Designing a Minibinder for Protein Yippee-like

A phenylalanine sits on a loop of Protein yippee-like, our target from Saccharomycetales, with a methionine next door and a pair of aspartates just beyond. We compare variants of an 82-residue minibinder against this site. All structures and outcomes are computed predictions, and real binding may differ.

Target sequence: MAIGYSMYIERPVPDTTSAKNKYAKMAIYGCAHCKTHLSSSNYFMSDDYRGRTGAAYLMQKVINVMEGRRETRCMSTGRYVVCDIYCHTCKNLVGWKYLLSEKRDQEYKEGKYILELEPITECD

Starting binder: GFAALFSGLTEEGKRKLINFLLRNPSVAEEIAKSPNGEIAFLARSLARLLEKFRRSRSRSRRRRYRRFIEQVMLNLADAFAN

Predicted structure:
Amino acid sequence: MAIGYSMYIERPVPDTTSAKNKYAKMAIYGCAHCKTHLSSSNYFMSDDYRGRTGAAYLMQKVINVMEGRRETRCMSTGRYVVCDIYCHTCKNLVGWKYLLSEKRDQEYKEGKYILELEPITECD
Amino acid sequence: GFAALFSGLTEEGKRKLINFLLRNPSVAEEIAKSPNGEIAFLARSLARLLEKFRRSRSRSRRRRYRRFIEQVMLNLADAFAN
């Protein structure tokens, strides 16, 4: 394993001419247990997903995770090759990554991530 | 197109476009008929988020849905450009 540096997601520097609108625009999502940053609202695609623990987000990008073994998983929209993703700091399961889609109209999901909401929290 | 429209807007312009989409739910639904799978998916996500925003009574949930709406509109803009 590589040395366990966690990347930090920074909010944009506030624009003093638009102070009322500049803070709280970007949400940062981290591991609920260790607060390692995992993603942000800038990578959000959809909240119309569910994982094993309940509600989940489809995200364009997730960081600071380890990928598990590849497996085929049957879902309502078809079959996918996926791998589970784990917080690289505390090893908690936080979702999965779509690797391949059986159906062509679902190929846009390839390379995208599911973050389950229960194991994550919004960070300050 | 839509991409140039949204990405070039001021914050006020983004608010006005979102308000227009909230009052005209058929617009996102028409975009969802796109033969491009990514555009159709993002438009369906947008339509559902607009409905959730419209029905929400919580300030924190409305703020969250507004943030998500803005991001999905940017993602749509990128999808139209490519």

The binder meets the target mainly through its fourth and fifth helices. On helix 4, Glu38 rests against target Tyr108, while Phe41 lies among target Met45, Ser46, Tyr49, Leu58 and Tyr108. Binder Ser45 hydrogen-bonds to the loop's backbone, Leu49 touches target Phe44, and Arg48 and Lys52 pair with the aspartates. On helix 5, Phe68 and Val72 also meet Phe44, while Arg67, Gln71 and Asn75 hydrogen-bond to the target's backbone. Binder Glu11 and Glu70 form salt bridges with target Lys25.

Each variant is made from, and compared with, the parent sequence, meaning the best design so far.

Q: Which way does affinity move with F41R+F68L+Q71Y+N75R?

A: Sharply downward, by prediction. No reliable binding arrangement emerges. The binder gives up aromatic rings at 41 and 68, along with the amides that bonded to the backbone of target Asn42 and Phe44. We cannot single out a culprit.

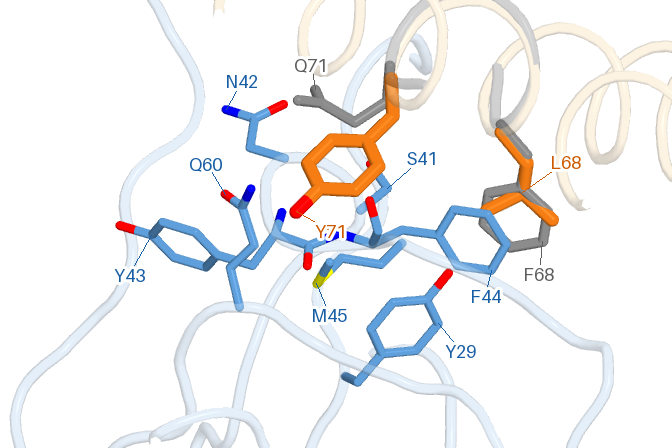
Q71Y and F68L, overlaid on the parent's pose near target Asn42 and Phe44, with old side chains gray, new ones orange and target residues blue. The close-ups each come from a single predicted structure, whose polar contacts are dashed; the text follows the consensus of the predictions, so the two can differ.

Q: Would dropping N75F from the panel mean missing a better binder?

A: Yes, it is predicted to bind better. Binder position 75 trades its hydrogen bond to the backbone of target Phe44 for contact with target Tyr43, Met45 and Gln60. Binder Val72 also reaches Met45, and Arg48 gains a salt bridge to target Asp47. The added buried surface probably outweighs the lost bond. This becomes the parent sequence.

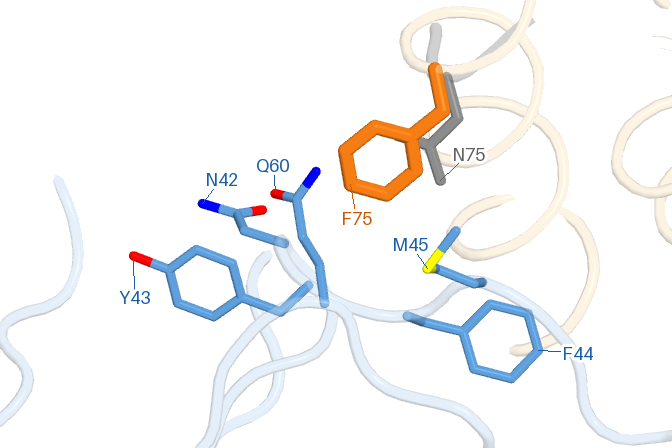
N75F beside target Tyr43, Met45 and Gln60.

Q: What happens to binding if we go with R67K?

A: Predicted binding gets much weaker. Binder Arg67 hydrogen-bonds to the backbone of target Lys25 and lies against Ala27 and Ser41. Lysine holds no lasting contact, and the binder sits differently. Both are positive, so arginine's flat, hydrogen-bonding guanidinium group seems to matter beyond its charge.

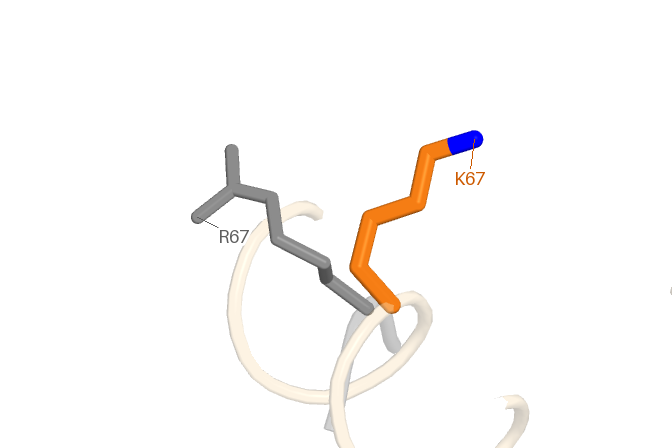
R67K, with the parent binder overlaid on the new pose and no target residue near enough to draw.

Q: Is there any binding benefit from L49I?

A: None; it is a large predicted liability. Binder Leu49 rests on target Phe44, but with isoleucine the complex cannot be placed with confidence. Branching nearer the backbone may spoil that fit or strain helix 4.

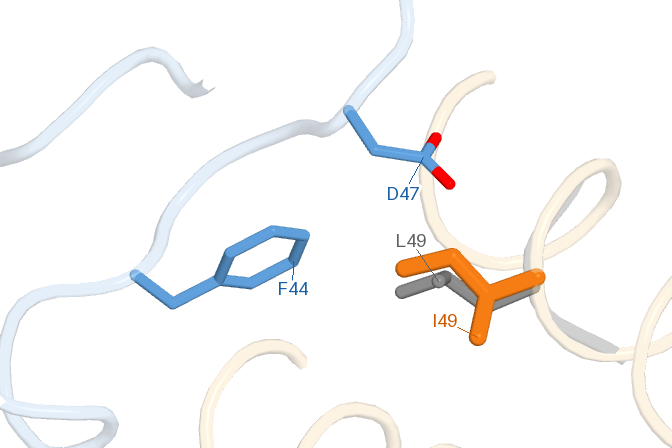
L49I, overlaid on the parent's pose near target Phe44 and Asp47.

Q: In which direction does E38L take affinity?

A: Upward, in the prediction. Both side chains touch target Tyr108, but leucine plausibly suits an aromatic ring better, since no charge has to shed its water. E38L joins N75F in the parent sequence.

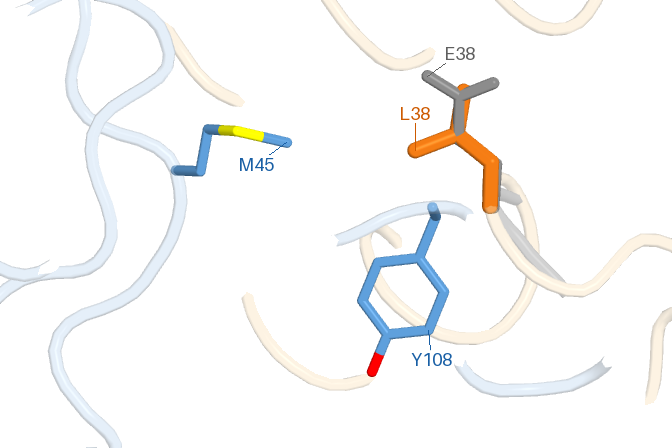
E38L beside target Met45 and Tyr108.

Q: Suppose we leave out S45Y. Do we miss a better binder?

A: No, expected binding declines steeply. Binder Ser45 tucks against target Ser46 and bonds to the backbone of Met45. Tyrosine yields no dependable pose, probably because it is too bulky for so close an approach.

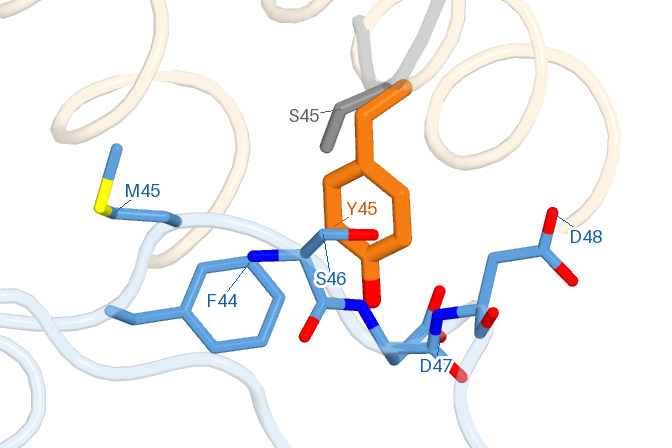
S45Y, overlaid on the parent's pose near target Met45 and Ser46.

Q: What does F75H do to binding?

A: Very little, as modelled. Histidine gives up target Tyr43 and Gln60, keeps Met45 and restores the backbone hydrogen bond to Phe44. The exchange appears even, and the parent sequence keeps Phe75.

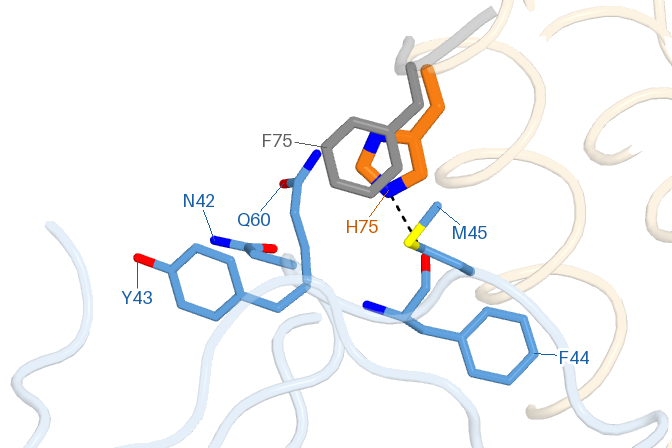
F75H beside target Tyr43, Phe44 and Met45.

Q: Does binding gain anything from G37P+F41M+F68L+F75H?

A: Yes, there is a predicted benefit. On helix 4, Pro37 settles against target Asp105 and Tyr108, where glycine only grazed the tyrosine. Met41 keeps just target Leu58 and Tyr108, while binder Leu42 now reaches target Met45. On helix 5, Leu68 keeps target Phe44 but loses Tyr57, and His75 bonds to the Phe44 backbone. F75H alone was neutral, and no single change can take the credit. All four enter the parent sequence.

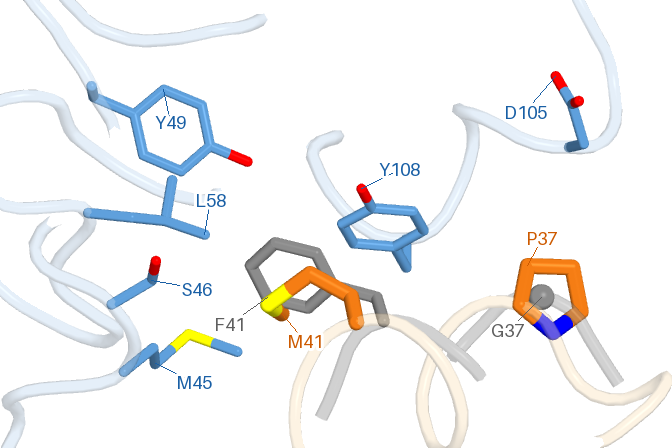
F41M and G37P beside target Leu58, Asp105 and Tyr108.

Q: Where does affinity go with E11D+L42Q+S45L+Q71H?

A: Far down, by prediction, with no trustworthy pose. In the parent sequence, Leu42 and Ser45 engage target Met45, Gln71 bonds to target Asn42, and Glu11 no longer has a stable partner. Crowding at binder position 45 would echo S45Y, though the other changes may contribute.

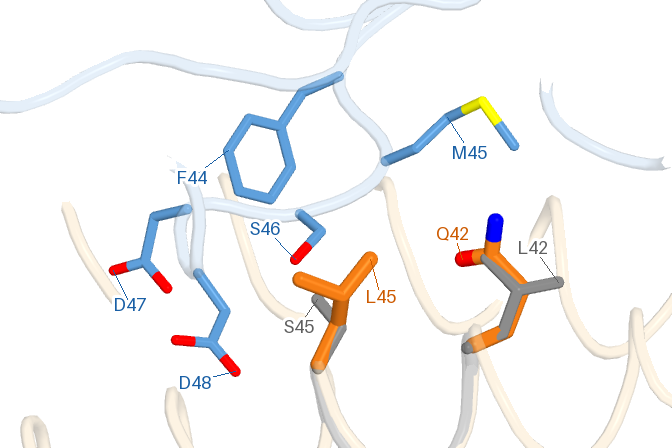
S45L and L42Q, overlaid on the parent's pose near target Met45 and Ser46.

Q: Would skipping E11Q+M41I+L68I+E70Y cost us a better binder?

A: No, computed binding declines. Binder Ile41 loses target Leu58, Tyr70 loses the salt bridge to target Lys25, Ile68 still meets target Phe44, and Gln11 stays unengaged. Binder Arg67, Gln71 and His75 also give up interactions. New contacts with target Lys22 and Tyr23 apparently fail to compensate, but the blame cannot be divided.

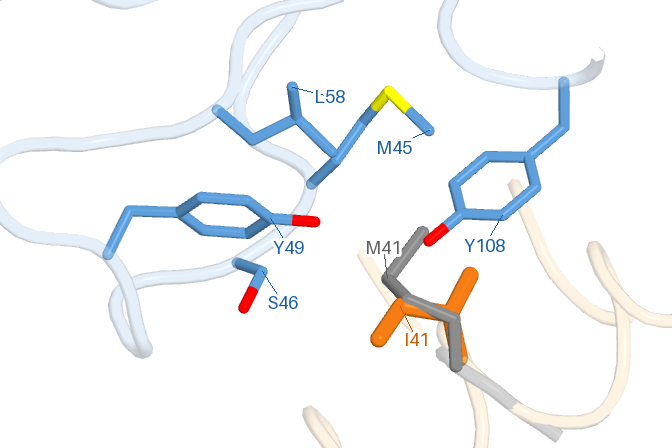
M41I beside target Leu58 and Tyr108.

Q: What happens if we take E70Y alone?

A: Predicted binding is roughly unchanged. The salt bridge to target Lys25 disappears with nothing in its place, so it seems dispensable, and this change alone does not explain the previous decline. Binder Glu70 stays.

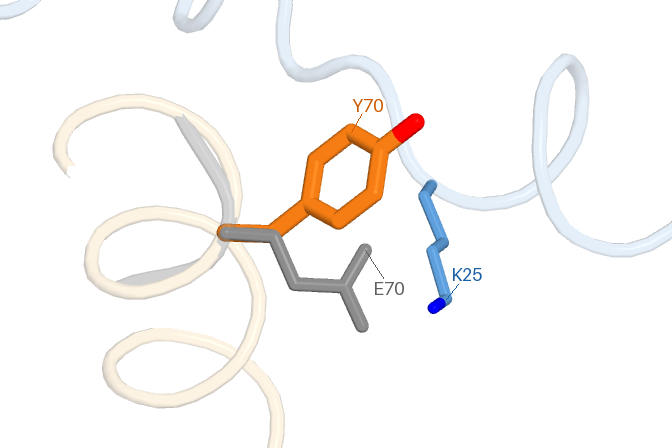
E70Y beside target Lys25.

Q: Any binding benefit from E11P?

A: No benefit and no harm are predicted. Neither residue at this helix 2 position holds on to the target. Binder Glu70 loses its salt bridge, again at no evident cost, and the parent sequence stands.

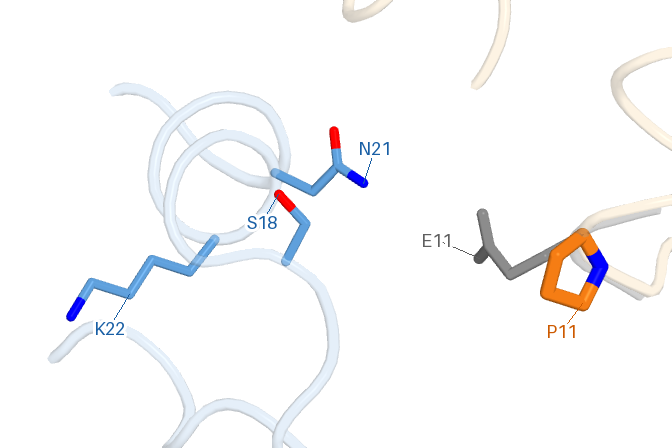
E11P near target Ser18, Asn21 and Lys22.

Q: Which way does F53Y+S60R+L68F+H75F move affinity?

A: Nowhere; the prediction stays put. Binder Phe68 adds target Tyr29, Ser41 and Tyr57 to its contact with Phe44. Binder Phe75 exchanges the backbone bond for target Tyr43 and Gln60. Binder positions 53 and 60 remain unengaged, and the Glu70 salt bridge lapses. Touching more surface does not guarantee a gain, and nothing carries forward.

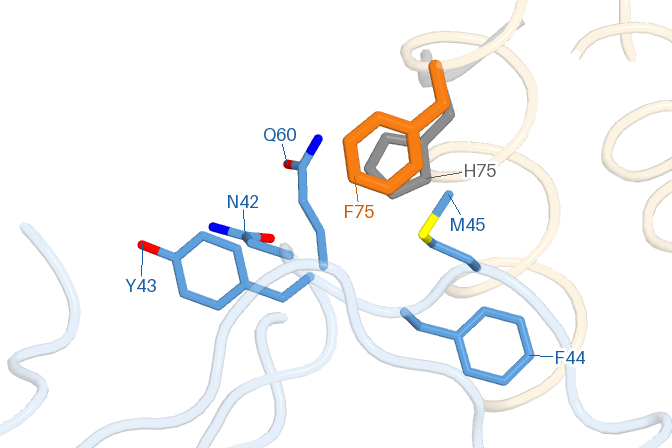
H75F beside target Tyr43, Met45 and Gln60.

Q: If we set aside L42A+R44Q+L50I+S60R, do we overlook a better binder?

A: No, it is expected to bind worse. Binder Ala42 loses leucine's contact with target Met45, and Gln44 loses arginine's faint brush with target Tyr108. Binder positions 50 and 60 have no stable target contact either way. Uncovering Met45 is a plausible cause, though it is not tested alone.

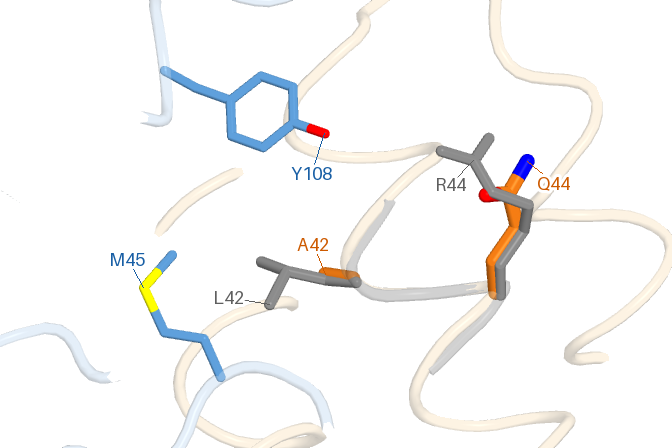
L42A and R44Q near target Met45 and Tyr108.

Q: What becomes of binding with S45H?

A: It is predicted to weaken greatly, and no convincing complex forms. Histidine can make hydrogen bonds, yet it fails to replace serine at the backbone of target Met45. As with tyrosine and leucine, size is the likely problem.

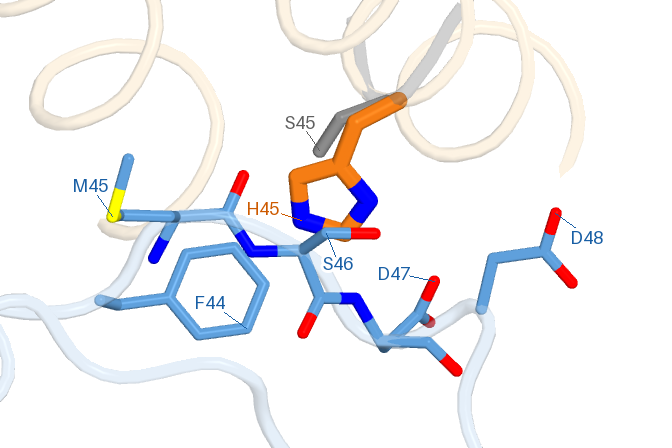
S45H, overlaid on the parent's pose near target Met45 and Ser46.

Q: Does P37A offer a binding benefit?

A: Neither benefit nor harm, as computed. Alanine meets target Asp105 and Tyr108 just as proline does, so the ring appears unnecessary. The binder's Glu70 salt bridge drops away, and the parent sequence retains Pro37.

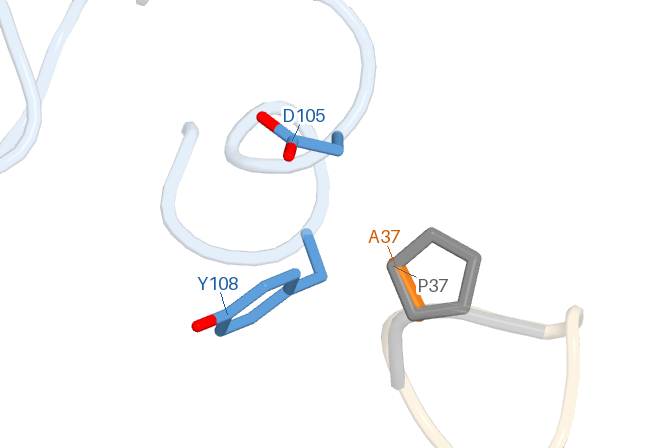
P37A beside target Asp105 and Tyr108.

Q: Which direction does affinity take with E11H?

A: It holds level in the prediction. Like glutamate, histidine finds no lasting partner on the target, suggesting a tolerant position. The change is not kept.

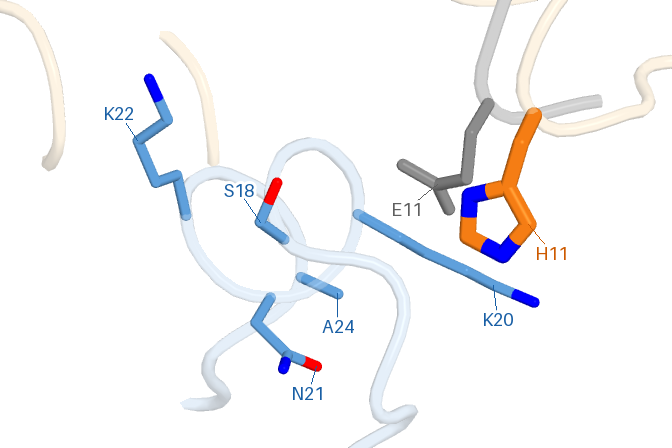
E11H near target Lys20, Asn21 and Lys22.

Q: Would a panel without P37G be missing a better binder?

A: No, modelled binding is about the same. Glycine only skims target Asp105 and Tyr108, while binder Met41 gains target Met45 and Glu70 loses its salt bridge. Pro37 stays, although the earlier four-change gain does not seem to depend on it.

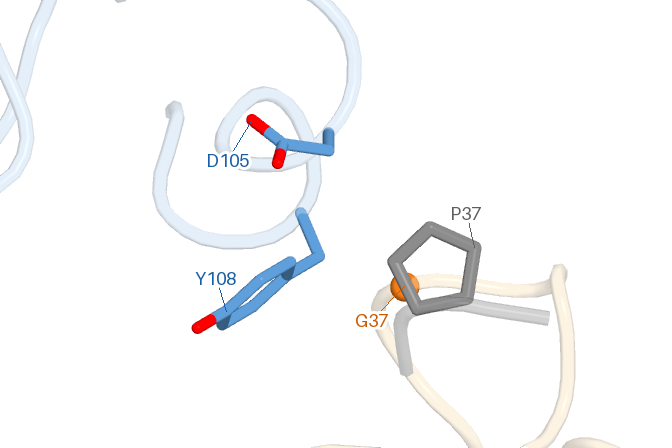
P37G near target Asp105 and Tyr108.

Q: What happens to binding with L49R?

A: Predicted binding falls drastically, leaving no credible pose. A long, charged side chain replaces the leucine against target Phe44. Since isoleucine also fares badly, this spot probably demands the shape of leucine as well as its nonpolar character.

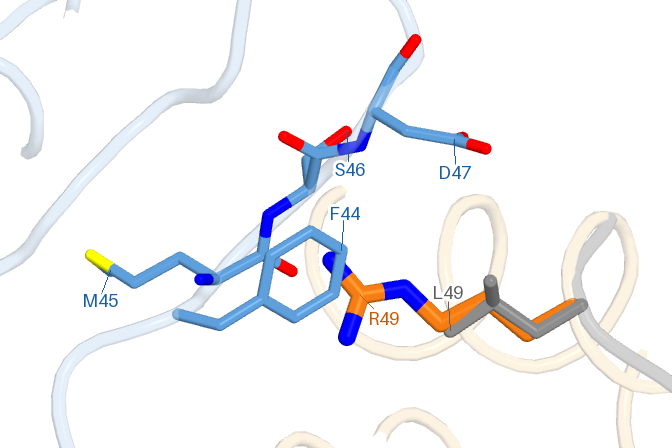
L49R, overlaid on the parent's pose near target Phe44 and Asp47.

The best design overall carries G37P+E38L+F41M+F68L+N75H. Its interface is modelled with confidence, and it is predicted to bind far better than the start.

Final sequence: GFAALFSGLTEEGKRKLINFLLRNPSVAEEIAKSPNPLIAMLARSLARLLEKFRRSRSRSRRRRYRRLIEQVMLHLADAFAN

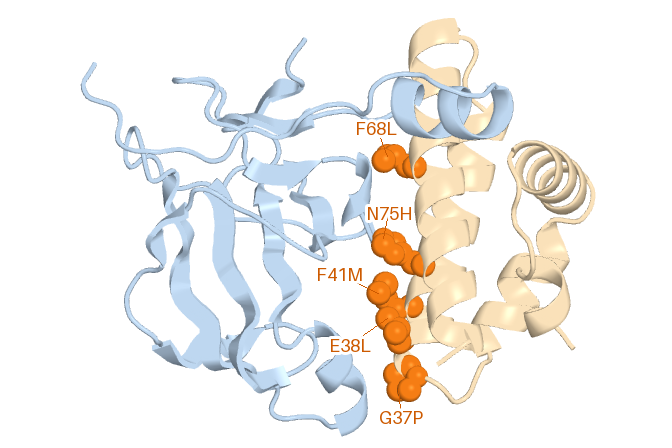
The whole final complex, with the target pale blue, the binder pale orange and side chains that differ from the start as orange spheres.

So what does this target want? The predictions favor nonpolar cover for its hydrophobic side chains. Binder Leu49, Leu68 and Val72 surround target Phe44, binder Leu42 covers target Met45, and binder Leu38 and Met41 meet target Tyr108, with Met41 also reaching Leu58. At binder position 75 they favor a ring that reaches Met45, whether histidine or phenylalanine.

They also favor hydrogen bonds to the target's backbone, from a small serine at binder position 45 and an arginine at 67. Binder Gln71 adds another such bond, and Arg48 and Lys52 complement target Asp47 and Asp48, though none of those three is tested alone. Binder positions 11, 37 and 70 appear tolerant. What the predictions warn against is bulk at 45, lysine at 67, isoleucine or arginine at 49 and, less certainly, trimming Leu42.